# Designing a minibinder against a bacterial HEPN domain protein

The target is a bacterial HEPN domain-containing protein, possibly represented here by a single domain. Its binding site spans helices and adjoining loops, where hydrophobic side chains lie among charged ones.

Target sequence: MKSGEILKDRGLRFYKNAVELYNREEFDLSAFNLEQASQLLLKYAIWKKLGDFEKTHEISKLLNDYKKLVKDSGKIDEIIKRYEKTIIDLEVAYIESRYLPSTFFKDQIEDMINFVQELIDIIEKK

The starting binder has 73 residues in three helices: SLAEAVREAAGGDRDAMRALLEEIARVLNRHYRFRRREYDRNGGRATPSEERQLAISLEHLAELRAAFEELDQ

Predicted starting complex, target first:
Amino acid sequence: MKSGEILKDRGLRFYKNAVELYNREEFDLSAFNLEQASQLLLKYAIWKKLGDFEKTHEISKLLNDYKKLVKDSGKIDEIIKRYEKTIIDLEVAYIESRYLPSTFFKDQIEDMINFVQELIDIIEKK
Amino acid sequence: SLAEAVREAAGGDRDAMRALLEEIARVLNRHYRFRRREYDRNGGRATPSEERQLAISLEHLAELRAAFEELDQ
């Protein structure tokens, strides 16, 4: 499996790891895994439509790109609006994991988990 | 430091360093604007969590400014 399917597989594994880390109260590591899951699942969703890989790391750009590819763009807009804070927190987590010190709180991780669950639901919906 | 981390990630390529800093700036400025809006909405009655998140965003912007200053030297 060398296609974009590896993105889905890895994204789901990051999600599982993040939930386990959350249960152990390892919030910084959980956030990193949720950010990776978000990126990979969105890149997979775009790959399914276009057969090519998006290079941006920015979750908001990935969501807007994906929105342009689906008929039900209203659902994507609803998710963007509902999870505005969470998406920003995830994008900062990406920056912090590489460049800056980080602190994350339990409720931030819970919102991130819910956001990734929405992405999984979107991807598995035919 | 942010400058050092960016230099390492970009392999010392100044064009790559600037492109990366501009990407980071977009994210950190959006974070700051969101936290500032949240803080202002509460009319100075921000919770300790909201105050801490705004403070973190300001610390990130200070790191960003320092990194751009170093790159321009």
């Amino acid at each position: 499996m060398k296609s974009g399917e590896i993105l889905k597989d890895r994204g789901l594994r990051f999600y599982k790891n993040a939930v386990e880390l959350y249960n152990r109260e390892e919030f910084d590591l959980s956030a990193f895994n949720l950010e990776q899951a978000s990126q990979l699942l969105l890149k997979y969703a775009i790959w399914k439509k276009l057969g090519d890989f998006e290079k941006t790391h920015e979750i908001s750009k990935l969501l807007n790109d994906y929105k342009k590819l689906v008929k039900d763009s209203g659902k994507i807009d609803e998710i963007i609006k509902r999870y505005e804070k969470t998406i920003i927190d995830l994008e900062v987590a990406y920056i912090e994991s590489r460049y800056l010190p980080s602190t994350f709180f339990k409720d931030q991780i819970e919102d991130m988990i819910n956001f990734v669950q929405e992405l999984i639901d979107i991807i598995e919906k035919k | 430091s942010l400058a050092e981390a960016v230099r390492e990630a970009a392999g010392g390529d100044r064009d790559a360093m600037r492109a990366l800093l501009e990407e980071i700036a977009r994210v950190l400025n959006r974070h700051y604007r969101f936290r500032r809006r949240e803080y202002d909405r509460n009319g100075g009655r921000a919770t300790p969590s909201e105050e801490r998140q705004l403070a973190i965003s300001l610390e990130h912007l200070a790191e960003l400014r320092a990194a751009f200053e170093e790159l321009d030297q």

All structures, and every gain, loss or lack of change described here, are estimated by computation rather than measured. Each step mutates the running best, initially the starting binder.

## Step 1

Problem: Binder Leu28, in helix 2, rests against target Leu100. What does Leu28Phe do?

Solution: The prediction is essentially unchanged, so leucine stays. Phe28 touches target Ile95 as well as Leu100, but binder His60 loses its contact with Leu100. The gain and loss may cancel.

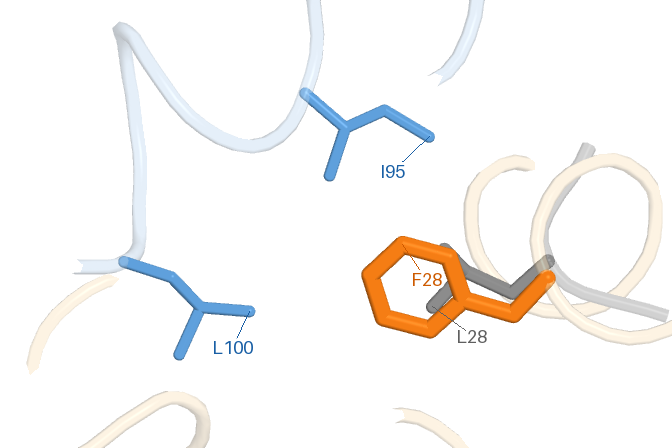
Leu28Phe, with the old side chain in gray, the new one in orange, and target Ile95 and Leu100 in blue. Here and below, any dashes link polar atoms that lie close in one sampled model; the text follows the consensus of the predictions, so the two can differ.

## Step 2

Problem: Binder Leu2, in helix 1, contacts target Tyr99 and Leu100, while binder Glu63, in helix 3, contacts Leu100. How does Leu2Ile/Glu63Arg fare?

Solution: It ties with the running best and is dropped. Ile2 keeps only Leu100, while Arg63 touches target Leu100 and Pro101, perhaps an even trade.

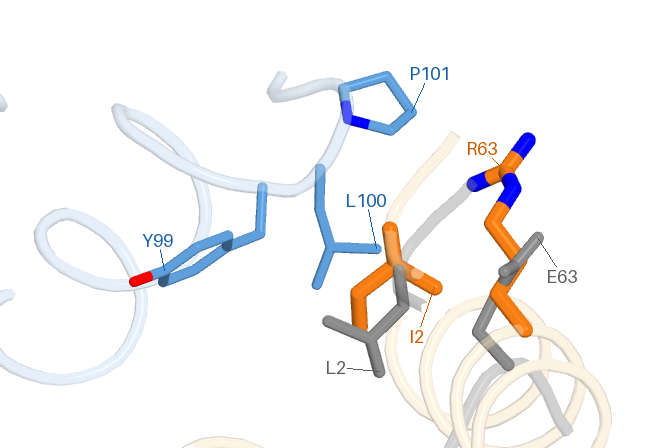
Leu2Ile/Glu63Arg with target Tyr99, Leu100 and Pro101.

## Step 3

Problem: Binder Val6, in helix 1, only grazes target Tyr99. What follows from Val6Met?

Solution: Predicted affinity holds steady, and valine remains. The longer methionine lies against Tyr99, and binder Leu28 gains target Ile95. However, binder Leu20 loses Tyr99, so the packing seems merely redistributed.

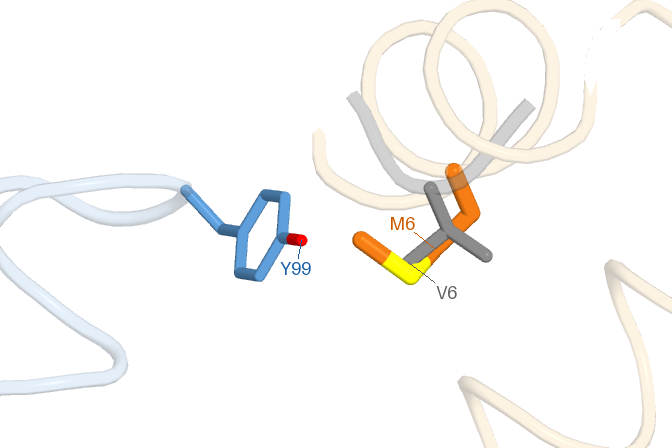
Val6Met with target Tyr99.

## Step 4

Problem: Binder Arg30, in helix 2, forms a salt bridge with target Glu91. How does Arg30Lys compare?

Solution: It comes out ahead in the prediction and becomes the running best. Lys30 pairs with target Glu58 and Glu91 and leans on Ile88, while binder Gln53 gains contact with target Phe105. In this design, the slimmer side chain may fit more easily between the two acids.

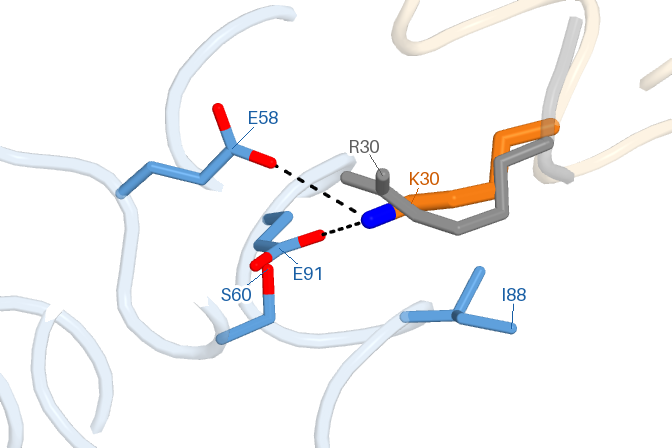
Arg30Lys with target Glu58, Ser60, Ile88 and Glu91.

## Step 5

Problem: Binder Lys30 engages target Glu58, Glu91 and Ile88, and binder His60, in helix 3, sits against target Glu96 and Leu100. What does Lys30Gln/His60Phe do?

Solution: The pair is expected to reduce affinity sharply and is discarded. Gln30 only brushes Glu91, Phe60 keeps the histidine's partners, and binder Gln53 loses a hydrogen bond to target Gln108. The missing salt bridges are a likely cause, though neither mutation is tested alone.

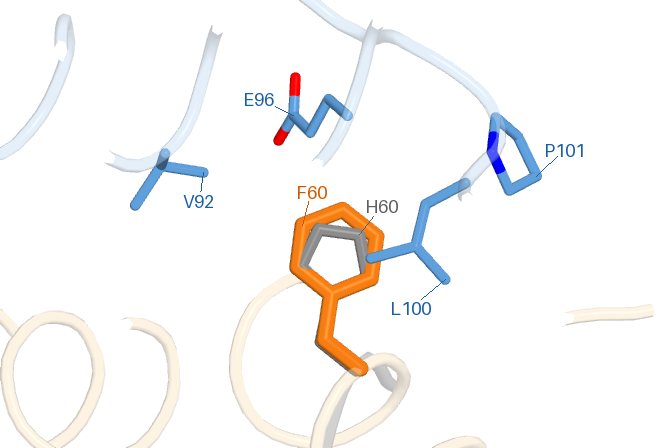
His60Phe with target Val92, Glu96, Leu100 and Pro101.

## Step 6

Problem: Binder Arg37, in helix 2, makes a salt bridge with target Glu84, and binder His60 touches target Glu96 and Leu100. Where does Arg37Thr/His60Arg land?

Solution: It is inferior by the score and is not kept. Arg60 forms a salt bridge with Glu96 and a hydrogen bond to the backbone of target Pro101, but Thr37 has no lasting contact. Binder Leu28 and Gln53 also lose target Leu100 and Phe105, respectively. The losses apparently outweigh the new bonds.

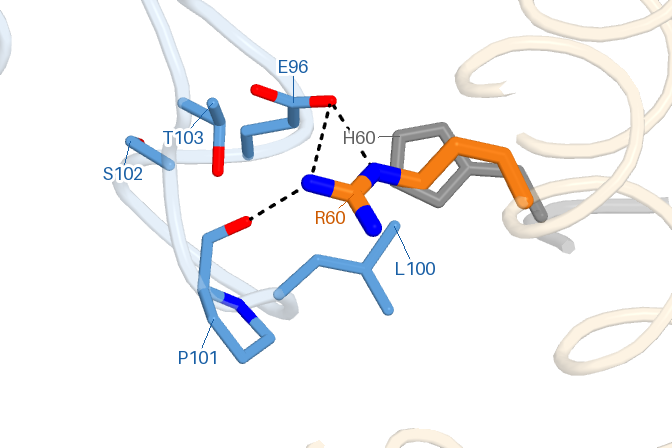
His60Arg with target Glu96, Leu100, Pro101, Ser102 and Thr103.

## Step 7

Problem: In binder helix 3, Ser49 skims target Phe105 and Asp107, and His60 meets target Glu96 and Leu100. What is the effect of Ser49Thr/His60Ala?

Solution: This variant comes out behind in the prediction, so the running best stands. Thr49 finds no stable partner, Ala60 scarcely reaches Leu100, and binder Lys30 loses target Ile88. Alanine may leave a gap, although the threonine could also contribute.

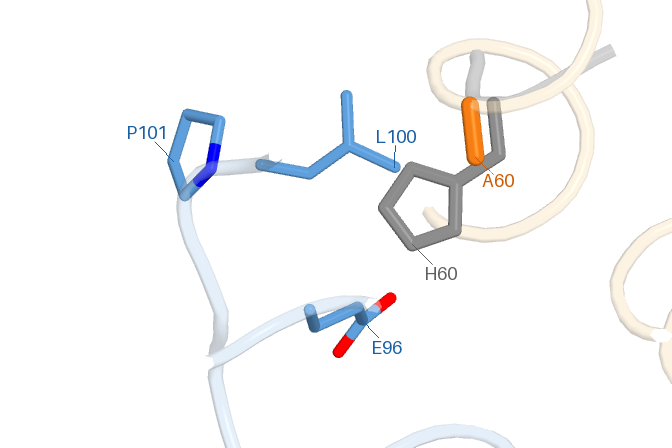
His60Ala with target Glu96, Leu100 and Pro101.

## Step 8

Problem: Binder Lys30 contacts target Glu58, Glu91 and Ile88, and binder His60 contacts target Glu96 and Leu100. How does Lys30His/His60Ala fare?

Solution: By the score it is far inferior, and it is dropped. His30 keeps Ile88 but neither salt bridge, and Ala60 hardly meets Leu100. Binder Leu28 loses Leu100, and binder Gln53 loses its hydrogen bond to target Gln108. Histidine is mostly uncharged, so comparison with step 7 suggests that charge at position 30 matters.

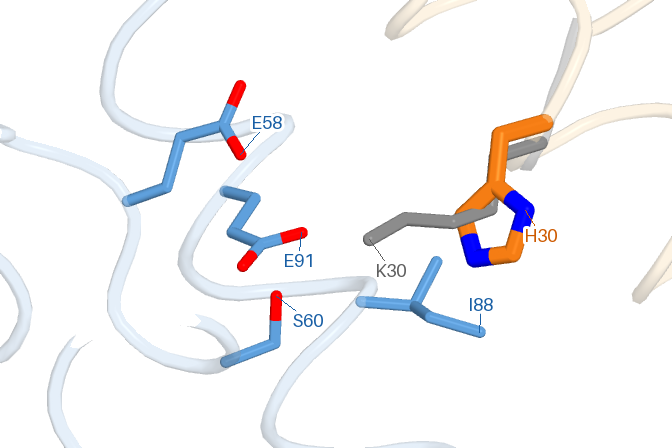
Lys30His with target Glu58, Ser60, Ile88 and Glu91.

## Step 9

Problem: Binder His31, in helix 2, lies on target Ile88 and Val92, and binder His60 on target Glu96 and Leu100. What does His31Arg/His60Arg do?

Solution: It is expected to enhance affinity, and both mutations are carried forward. Both arginines form salt bridges with Glu96 while keeping their hydrophobic neighbours, and Arg60 hydrogen-bonds to the backbone of target Pro101. Binder Ile56 gains target Thr103, while binder Leu28 loses Leu100. Arginine probably suits these sites because its long stem packs while its tip reaches the acid. Neither mutation can be credited alone.

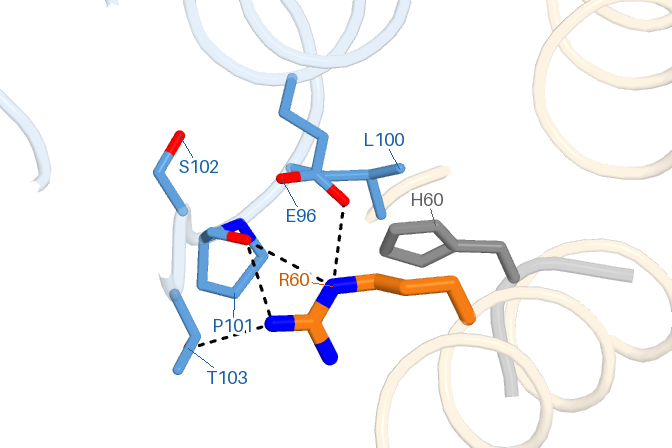
His60Arg with target Glu96, Leu100, Pro101, Ser102 and Thr103.

## Step 10

Problem: In binder helix 2, Arg26 forms a salt bridge with target Glu58, and Phe34 covers target Glu84, Lys85 and Ile88. How does Arg26Lys/Phe34Arg compare?

Solution: In the prediction it comes out behind, and it is set aside. Lys26 loses regular contact. Arg34 keeps the ring's neighbours and adds a salt bridge with Glu84, while binder Glu38 pairs with Lys85. These new charge pairs may not repay the loss of the Glu58 bridge, the aromatic ring, or both.

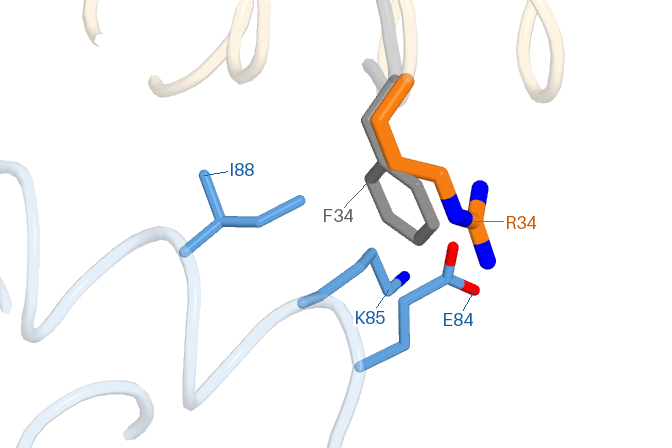
Phe34Arg with target Glu84, Lys85 and Ile88.

## Step 11

Problem: Binder Arg60 pairs with target Glu96, rests on Leu100 and hydrogen-bonds to the Pro101 backbone. What follows from Arg60Val?

Solution: The mutation is expected to reduce affinity, so arginine stays. Val60 only grazes Glu96 and Leu100. Short and nonpolar, it can replace neither the salt bridge nor the hydrogen bond, which likely explains the drop.

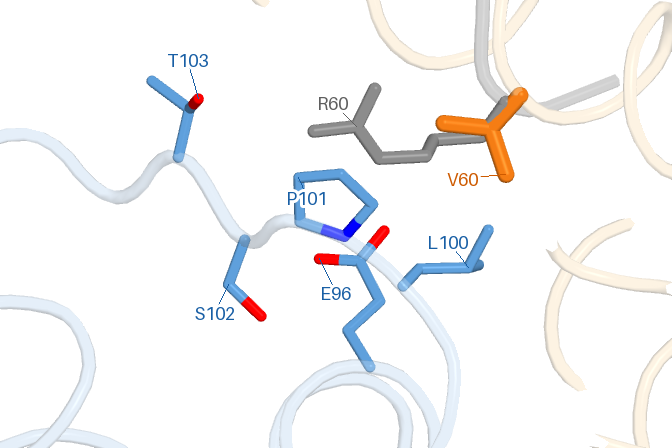
Arg60Val with target Glu96, Leu100, Pro101, Ser102 and Thr103.

## Step 12

Problem: Binder Arg60 still engages target Glu96, Leu100 and Pro101. Where does Arg60Ile land?

Solution: It comes out far behind in the prediction and is discarded. Ile60 makes only glancing contact with Glu96 and Leu100, although binder Lys30 regains a salt bridge with target Glu58. Losing arginine's polar bonds is again the probable cost. The contacts do not explain why isoleucine fares worse than valine.

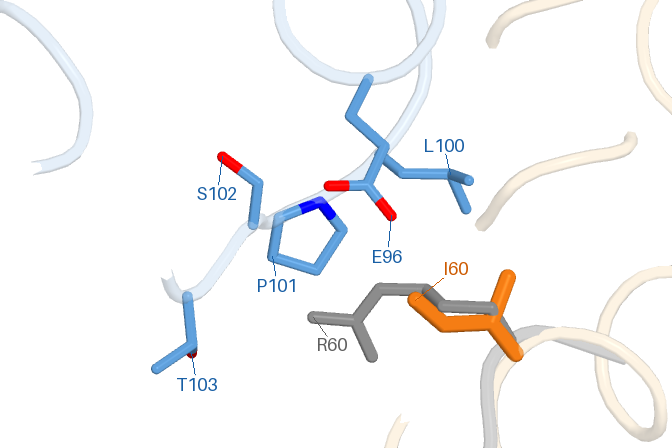
Arg60Ile with target Glu96, Leu100, Pro101, Ser102 and Thr103.

## Step 13

Problem: In the running best, binder Lys30 touches target Ile88 and pairs with Glu91. What does the reversal Lys30Arg do?

Solution: The two are about level by the score, and lysine is retained. Arg30 keeps both contacts and hydrogen-bonds to target Ser60, while binder Glu23 gains target Ile95. Either positive residue seems to serve here, so lysine's advantage in step 4 may depend on its surroundings.

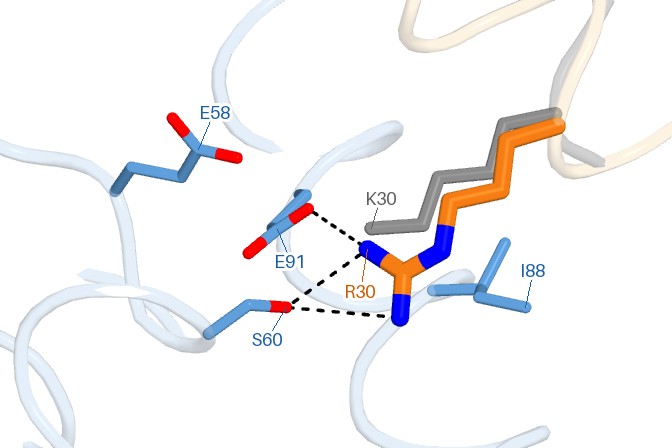
Lys30Arg with target Glu58, Ser60, Ile88 and Glu91.

## Step 14

Problem: Binder Glu63, in helix 3, leans on target Leu100. What is the effect of Glu63Thr?

Solution: The prediction hardly moves, and glutamate stays. Thr63 only brushes Leu100, suggesting that this contact contributes little.

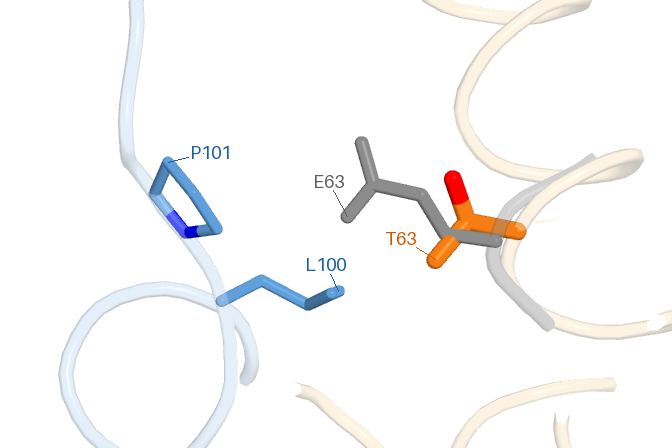
Glu63Thr with target Leu100 and Pro101.

## Step 15

Problem: Binder Ala46, in the loop between helices 2 and 3, has no persistent target contact. How does Ala46Val fare?

Solution: It is superior by the score and becomes the running best. Val46 has no persistent contact either, so the contacts do not explain the gain. An effect on the loop's shape is one possibility.

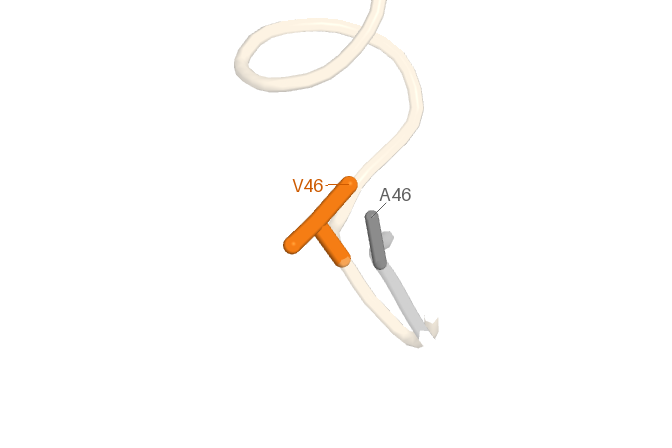
Ala46Val, with no target residue near enough to be drawn.

## Step 16

Problem: Binder Ile24, in helix 2, nestles against target Ile95 and Tyr99. What does Ile24Asn do?

Solution: It is expected to reduce affinity, and isoleucine is kept. Asn24 still touches Ile95 but loses Tyr99. Elsewhere, binder Glu23 hydrogen-bonds to target His57 and binder Leu28 meets target Val92. A polar amide is probably a poor match for this hydrophobic patch.

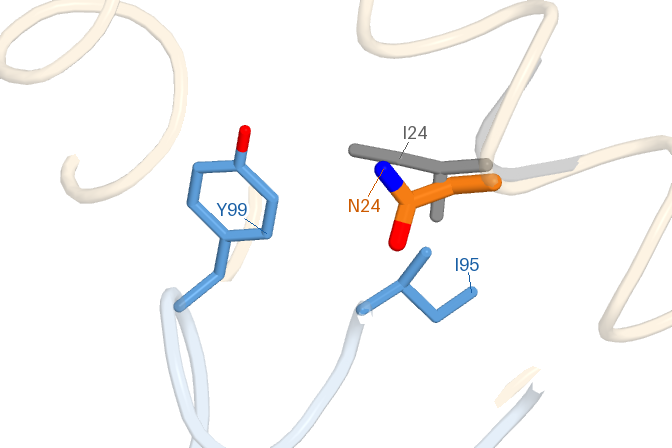
Ile24Asn with target Ile95 and Tyr99.

## What this target wants from a binder

The overall best design, reached in step 15, carries Arg30Lys/His31Arg/Ala46Val/His60Arg. It comes out far ahead of the start in the prediction, and its interface is modelled with confidence.

Final sequence: SLAEAVREAAGGDRDAMRALLEEIARVLNKRYRFRRREYDRNGGRVTPSEERQLAISLERLAELRAAFEELDQ

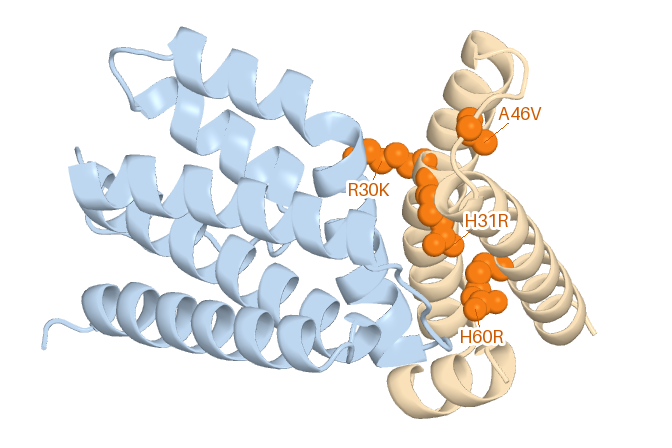
The final complex, with the target in pale blue, the binder in pale orange and the side chains that differ from the start as orange spheres.

The predictions favor long, positive binder side chains facing the target's acids: lysine or arginine at position 30 for Glu91, and arginines at 31 and 60, introduced together, for Glu96. Each also lies against a hydrophobic residue, and Arg60 reaches the target's Pro101 backbone.

They also favor hydrophobic Ile24 against target Ile95 and Tyr99, keeping binder Arg26 and Phe34 (tested only as a pair), and, for unclear reasons, Val46 in the binder's loop. Binder Val27, Arg35 and Gln53 contact target Val92, Asp89 and Phe105, respectively, but are never varied.

The predictions argue against uncharged residues at binder position 30, though these appear only in double mutants, against valine or isoleucine at 60, and against asparagine at 24. Larger hydrophobic side chains at 6 and 28 bring no predicted gain.